The target was the DNA-binding protein NEQ150 from Nanoarchaeum equitans.

Target sequence (residues cited without a prefix): MDLEEIRKKKLEELKKEEAKRKLLEQLESNVMQYLTSEAKQRLYNIKMAHPEKYELALQILYRVIQQTPTIIDDTTLKKLLAKLFQKREPKIRFIRK

Starting antibody Fv (heavy chain H: and light chain L:, each numbered sequentially): VH: QVQLQESGPGLVKPSETLSLTCTVSGFSISIFNIHWVRQAPGKGLEWLGVIYLSGSTNYNTPFTSRLTISVDTSKNQFSLKLSSVTAADTAVYYCARENFGALDHWGQGTLVTVSS VL: EIVLTQSPDFQSVTPKEKVTITCRASQSIHNLLHWYQQKPDQSPKLLIKHASTLESGIPSRFSGSGSGTDFTLTINSLEAEDAATYYCQQLYGGTLTFGQGTKLEIK

Structure prediction before any mutation:
């Protein structure tokens, strides 16, 4: 692989990163149109605490909204997100005795 | 570039089945819902139904017994079939892409005339 | 079914005037209302989504406002090319409806 090929690969990677960022911004802006204030706050907290899961949360919300385009309240958002946290970091709820 | 294009016979006899195809390009058909909308000459827009990105459908109530919307993913094509047509089904038929509730891209439309 | 009622059905207007078209929903649809322009022998074109968001490529003389049940499309300085029929549309709950349309003509 010569220097010209290395430069092309680097440029292509930068273009892919920019395209992903733009898609995420568009997805974020549109999803927020379908959330109550409490649901928005919960999603903001996830963005701050678990940025790696935030993108997946937006994708889940997109699919729900496309099938059932209604306002998503905080209770519904919590249910949808529970699967995400279980799949990535499953937590067993034990009440200390 | 996002494109949708309707095609099919321009003339259909009463009581027969109207069959149209919407060919799409410039976007992934697995990400967007596709709607069918018609417009009788000189009249307003009338929603027929949607096929969701999941492949399931939802039809406007007056058409539930006569309408079938389907997809062939290998051809990037959506199909509309409307059975038992009458002169009241004469219209320009559109397919349109939905994004978050808005129809952001439309085909050019195809006129279907129902006549003896 | 959510009914959208537009007003007026028809309006004859002079270039450079401000034009207002209204759309009323039979129940709250929050801000989930969209506006379309249809010129003779053409497909509808999306102008505004989610009540007030201007679609890319649409002139800034177009604007939208409202929420709940009452919505407004405004053309701040009408141009001759704006002669068309305008439709509002909603998809709240999964059943799509259009308003009956508002036809604008140039005097």
């Amino acid at each position: 692989m010569d220097l010209e090929e290395i430069r092309k690969k680097k440029l292509e990677e930068l273009k892919k990163e920019e395209a992903k960022r733009k898609l995420l911004e568009q997805l974020e802006s549109n999803v927020m149109q379908y959330l109550t204030s409490e649901a928005k706050q919960r999603l903001y907290n996830i963005k701050m605490a678990h940025p790696e899961k935030y993108e997946l949360a937006l994708q889940i919300l997109y699919r729900v909204i496309q099938q059932t385009p209604t306002i998503i309240d905080d209770t519904t958002l919590k249910k949808l997100l529970a699967k995400l946290f279980q799949k990535r970091e499953p937590k067993i709820r034990f009440i200390r005795k | 570039q996002v494109q949708l294009q309707e095609s099919g016979p321009g003339l259909v006899k009463p009581s027969e089945t109207l069959s149209l195809t919407c060919t799409v390009s410039g976007f992934s058909i697995s990400i967007f819902n596709i709607h069918w909308v018609r417009q009788a000459p000189g009249k307003g827009l009338e929603w027929l139904g949607v096929i969701y990105l999941s492949g399931s459908t939802n039809y406007n109530t007056p058409f539930t017994s006569r309408l079938t919307i389907s997809v062939d993913t290998s051809k990037n094509q959506f199909s509309l079939k409307l059975s038992s047509v009458t002169a009241a089904d004469t219209a320009v038929y559109y397919c349109a892409r939905e994004n978050f509730g808005a129809l952001d891209h439309w085909g050019q439309g195809t006129l279907v005339t129902v006549s003896s | 079914e959510i009914v959208l009622t537009q007003s007026p059905d028809f309006q004859s207007v002079t270039p450079k005037e401000k034009v207002t078209i209204t759309c009323r929903a039979s129940q709250s649809i929050h801000n989930l209302l969209h506006w379309y322009q249809q010129k003779p022998d053409q497909s509808p074109k999306l102008l505004i989504k989610h009540a007030s968001t201007l679609e890319s490529g649409i002139p800034s003389r177009f604007s939208g406002s409202g929420s709940g049940t009452d919505f407004t499309l405004t053309i701040n300085s009408l141009e001759a090319e704006d002669a068309a029929t305008y439709y509002c549309q909603q998809l709240y709950g999964g059943t799509l409806t259009f308003g009956q349309g508002t036809k604008l003509e140039i005097k």

All structures and effects on binding were computed predictions, not laboratory measurements.

## Trial 1

H:Y52I and L:L32F replaced residues resting against target Q67 and Y34, respectively. The predicted outcome, with the starting design as the reference, was a large loss. No reliable binding geometry emerged, so neither swap could be singled out.

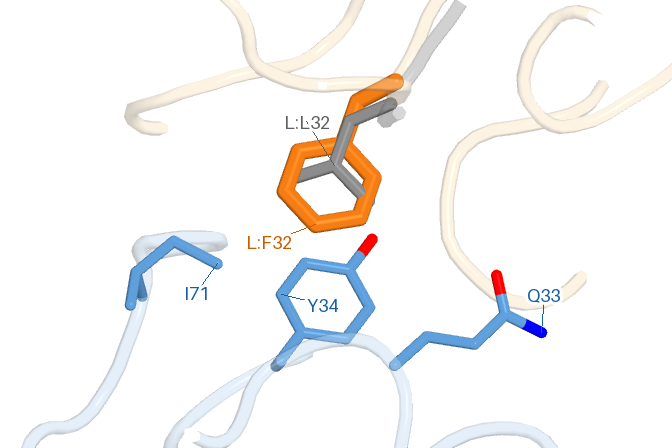
L:L32F beside Q33, Y34 and I71, with the old side chain gray, the new one orange and target residues blue. The close-ups each come from a single predicted structure, whose polar contacts are dashed; the text follows the consensus of the predictions, so the two can differ.

## Trial 2

H:I31M changed a residue that contacted Y62 and hydrogen-bonded to it through the backbone, while L:N31R changed one bonded to Q33. The pair made predicted binding stronger and became the reference. Both new residues kept those interactions, leaving the gain unexplained by contacts.

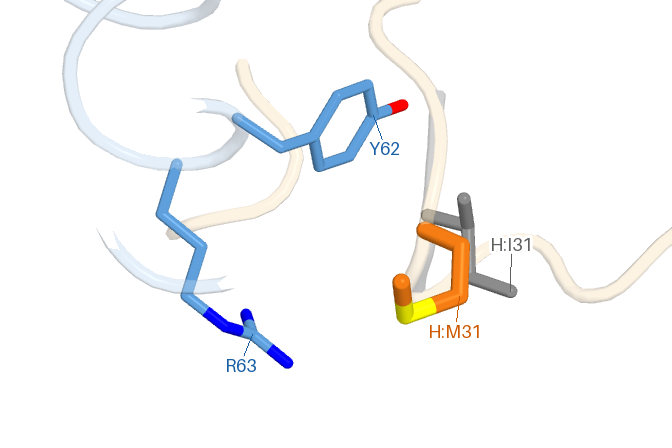
H:I31M beside target Y62 and R63.

## Trial 3

H:F100N replaced a ring nestled among L27, N30, V31, Y34, Y62 and I65, at a position whose backbone hydrogen-bonded to Y34 and Q66. L:G94Y altered a glycine that grazed P69. Versus the reference, the variant was predicted to bind far more weakly. It could not be placed confidently, plausibly because a small amide cannot fill that largely hydrophobic site, though the added tyrosine may have contributed.

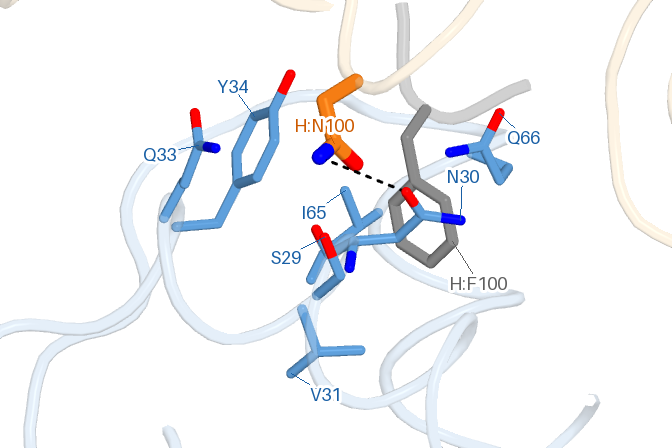
H:F100N with target N30, V31, Y34, I65 and Q66.

## Trial 4

H:F32I changed a residue skimming Y62, and H:F100Q removed the ring lying against Y34, Y62 and their neighbors. Once both were made, the modelled interaction was severely undermined. The binding mode became uncertain, consistent with a need for the H:F100 ring, although that swap was not isolated.

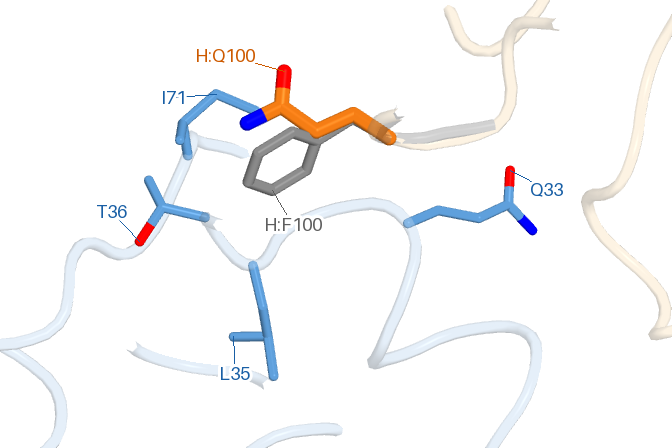
H:F100Q with target Q33, L35, T36 and I71, the old binder overlaid on the new pose.

## Trial 5

H:Y52S, H:L53T and L:L32Y altered contacts with Q67, with Y62 and Q66, and with Y34, respectively. Taken as a whole, the variant was expected to bind far less tightly than the reference. No dependable complex was obtained. Reduced heavy-chain packing or crowding near Y34 could have been responsible.

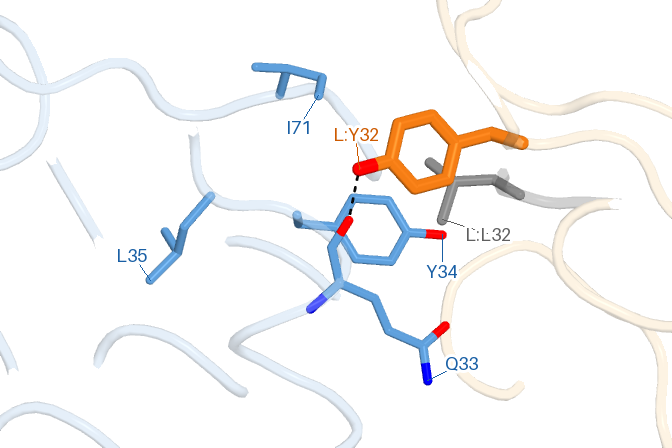
L:L32Y beside target Q33, Y34, L35 and I71.

## Trial 6

H:E98L replaced a glutamate that only brushed Q66. Compared with the reference, it was predicted to reduce affinity. Leucine grazed Q66 and P69, while contacts shifted elsewhere. Gains included an H:N99 hydrogen bond to Q66, but H:S54 lost its bond to Q67, H:L53 its packing against Q66, and H:F100 its contact with L27. The glutamate may have helped position these loops.

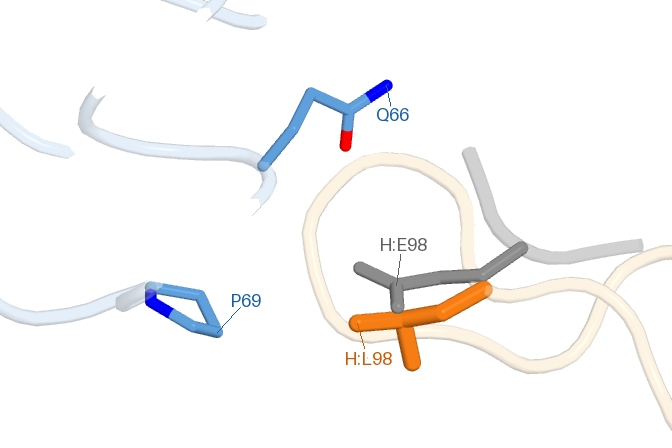
H:E98L beside target Q66 and P69.

## Trial 7

H:N99Y changed a residue lightly touching Y62 and Q66. L:Y92S removed a tyrosine that lay against T70 and I71 and hydrogen-bonded to the I71 backbone. The computed outcome against the reference was a wash, and neither swap was kept. H:Y99 packed against Y62 and L:L91 against P69, which L:S92 merely grazed. The added packing may have offset the lost contacts.

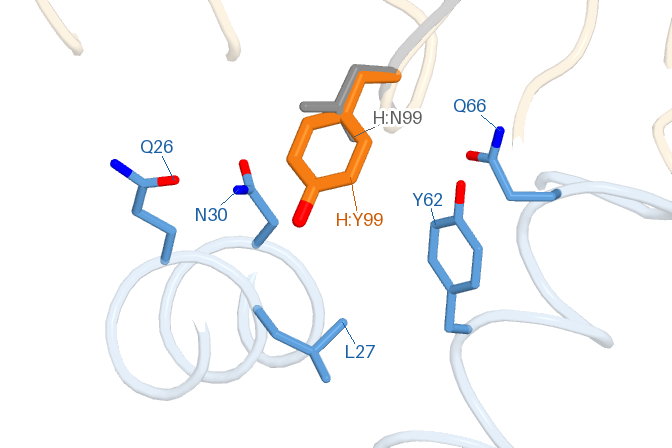
H:N99Y with target Q26, L27, N30, Y62 and Q66.

## Trial 8

H:M31F, H:Y52K and L:H30Y changed residues contacting Y62, Q67 and I71, respectively. Together they made predicted binding stronger, giving a new reference. H:F31 retained only the backbone bond to Y62, L:Y30 still met I71, and L:L32 gained contact with Q33. H:K52 lay along Q67 and hydrogen-bonded to its backbone. Lysine's long stem and donor tip suit that arrangement, but the gain could not be assigned to one swap.

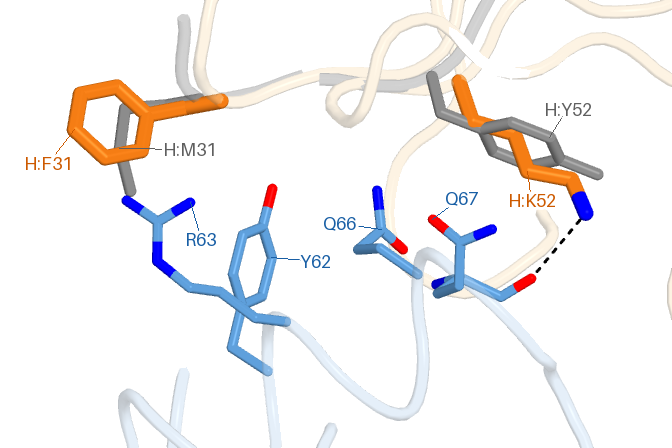
H:M31F and H:Y52K with target Y62, R63, Q66 and Q67.

## Trial 9

H:F32A shortened a residue grazing Y62 and Q66, H:F100Q removed the ring contacting Y34 and its neighbors, and L:H50K replaced a histidine against Q33. Versus the reference, modelled binding was far weaker. The complex was poorly defined, as with the earlier polar replacements of H:F100, again suggesting lost hydrophobic packing.

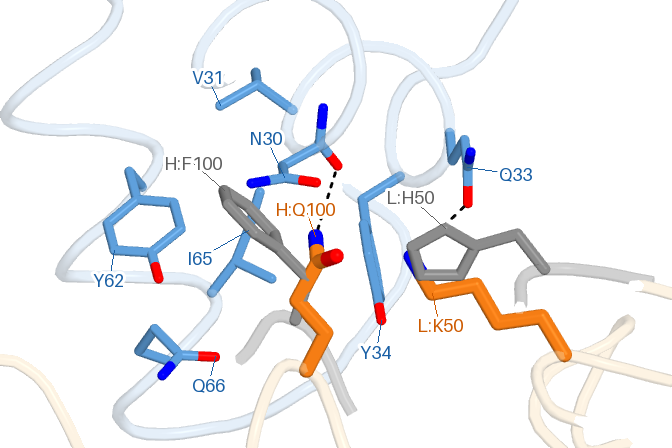
H:F100Q and L:H50K with target N30, V31, Q33, Y34, Y62, I65 and Q66.

## Trial 10

L:L32H replaced the leucine against Q33 and Y34. Once it was made, the predicted interaction was badly undermined. No trustworthy pose remained. This single swap suggested that the site prefers an aliphatic side chain to a ring, in keeping with the phenylalanine and tyrosine variants.

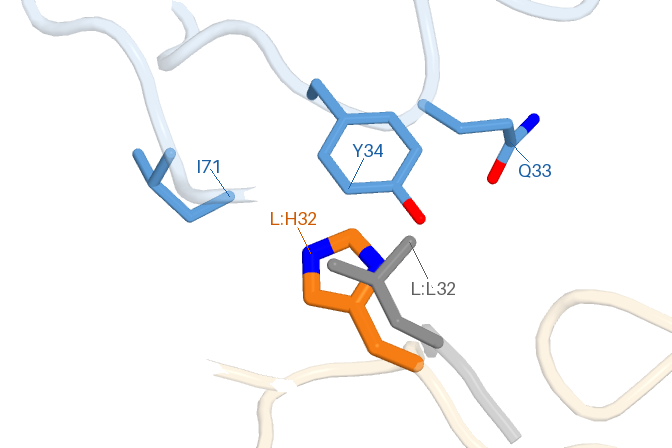
L:L32H beside target Q33, Y34 and I71.

## Trial 11

L:R31T and L:H50A both faced Q33, which the arginine now only skimmed and the histidine packed against. Taken together, they were expected to bind the target less tightly than the reference. L:T31 hydrogen-bonded to Q33, but L:A50 scarcely reached it and L:L32 lost its packing there. The lost packing may have outweighed the new bond.

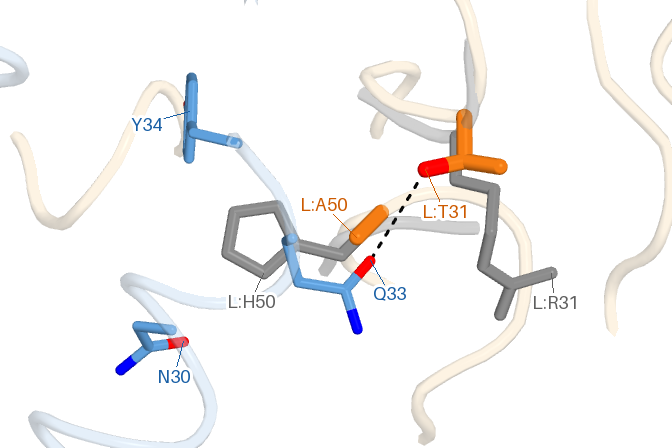
L:H50A and L:R31T with target N30, Q33 and Y34.

## Trial 12

H:L53F and H:E98L changed residues in close and marginal contact with Q66, respectively, and H:L103F one without steady target contact. Compared with the reference, the set was predicted to roughly preserve affinity and was not kept. H:F53 spread over R63, Q66 and Q67, its backbone bonding to Q67, while H:L98 met P69 and H:F103 stayed unengaged. Nearby hydrogen bonds were exchanged, and H:F100 lost L27. The larger H:F53 surface may have compensated for H:E98L.

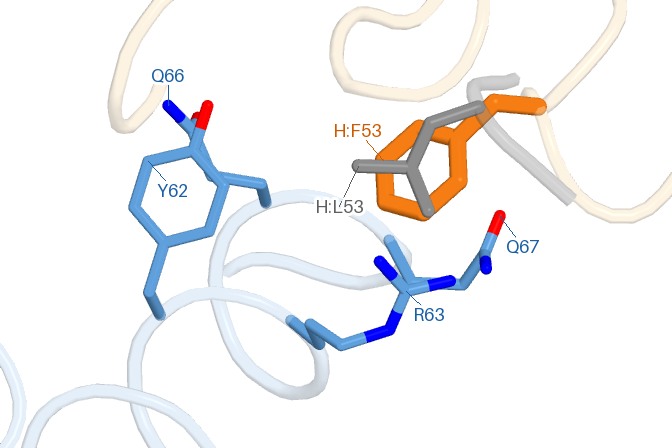
H:L53F with target Y62, R63, Q66 and Q67.

## Trial 13

H:F31K changed the residue whose backbone bonded to Y62, and L:Y30H restored histidine at the I71 contact. The predicted outcome against the reference was a loss. Both interactions persisted, so contacts offered no explanation, though lysine's charge might be unwelcome near R63.

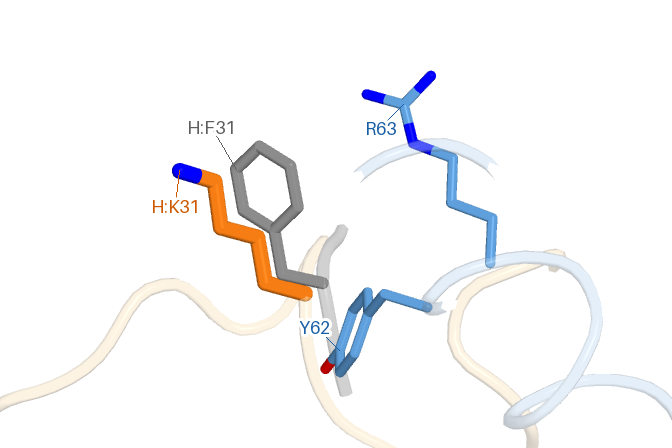
H:F31K beside target Y62 and R63.

## Trial 14

L:Y30H and L:L91N altered residues resting on I71 and P69, respectively. They made computed binding little different, and the reference stood. L:H30 kept I71 and L:N91 nearly lost P69, while gains elsewhere included an L:H50 hydrogen bond to Y34. Unless those gains masked a cost of L:Y30H, the preceding loss probably came from H:F31K.

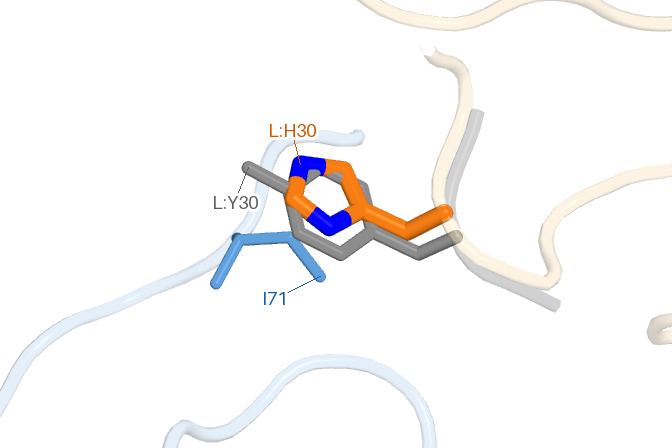
L:Y30H beside target I71.

## Trial 15

H:N33Y replaced an asparagine bonded to the Q66 backbone, and L:Y92N the tyrosine on T70 and I71. Versus the reference, the variant was predicted to bind much more weakly. Its placement was unresolved. Because L:Y92 had been replaced without net cost in trial 7, crowding by H:Y33 seemed the likelier cause.

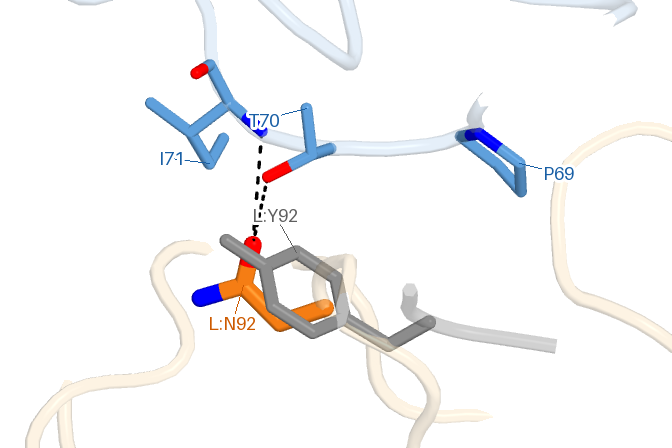
L:Y92N beside target P69, T70 and I71.

## Trial 16

L:H50T replaced the histidine lying against Q33. Once it was made, the modelled interaction was weakened. Threonine still contacted Q33, and H:F31 and H:L53 picked up target K97 and R63, respectively, but L:L32 lost Q33, as in trial 11. Histidine may support this patch better than smaller side chains.

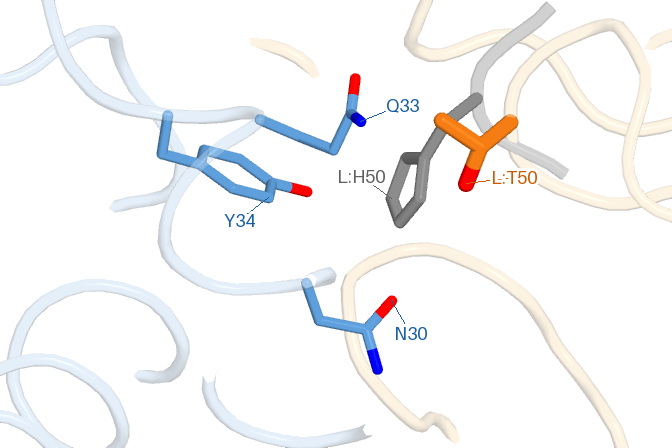
L:H50T beside target N30, Q33 and Y34.

## Trial 17

H:N33S shortened the residue hydrogen-bonded to the Q66 backbone. Taken alone, it gave slightly tighter predicted binding than the reference and was kept. Serine only grazed Q66, and H:K52 lost its bond to the Q67 backbone. However, H:F31, H:L53 and H:F100 gained packing against Y62, Q67 and Q66, respectively, perhaps because the smaller residue let the loops settle closer.

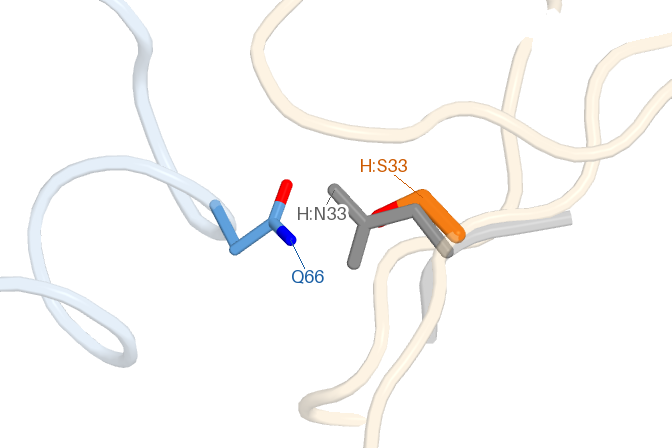
H:N33S beside target Q66.

## Overall design and target preferences

The best design carried H:I31F, H:N33S, H:Y52K, L:H30Y and L:N31R. It had a confidently modelled interface and was predicted to bind far better than the start.

Final sequences: VH: QVQLQESGPGLVKPSETLSLTCTVSGFSISFFSIHWVRQAPGKGLEWLGVIKLSGSTNYNTPFTSRLTISVDTSKNQFSLKLSSVTAADTAVYYCARENFGALDHWGQGTLVTVSS VL: EIVLTQSPDFQSVTPKEKVTITCRASQSIYRLLHWYQQKPDQSPKLLIKHASTLESGIPSRFSGSGSGTDFTLTINSLEAEDAATYYCQQLYGGTLTFGQGTKLEIK

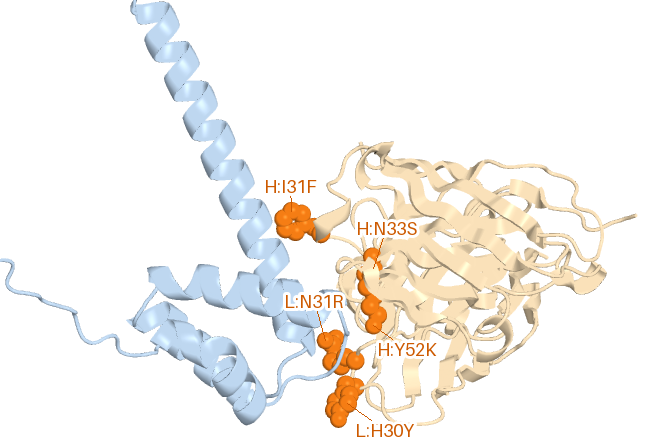
The whole final complex, with the target pale blue, the binder pale orange and side chains differing from the start as orange spheres.

The predictions favored a core of aromatic H:F100 among target V31, Y34, Y62 and I65, with aliphatic L:L32 and the L:H50 ring covering Q33 and Y34. Around Y62, Q66 and Q67, they favored a hydrophobic H:31 and lysine at H:52, both adopted only alongside other swaps, plus nonpolar packing from H:53 and a small H:33. H:S54 and H:S56 supplied hydrogen bonds to Q67, and L:R31 to Q33. The target loop from P69 to I71 was held by L:Y30, L:L91, L:Y92 and the L:G93 backbone, and appeared more tolerant of change.

The predictions disfavored variants with polar amides at H:100, rings at L:32 or small residues at L:50, as well as H:E98L on its own. Less certainly, they also argued against bulk at H:33 and positive charge at H:31.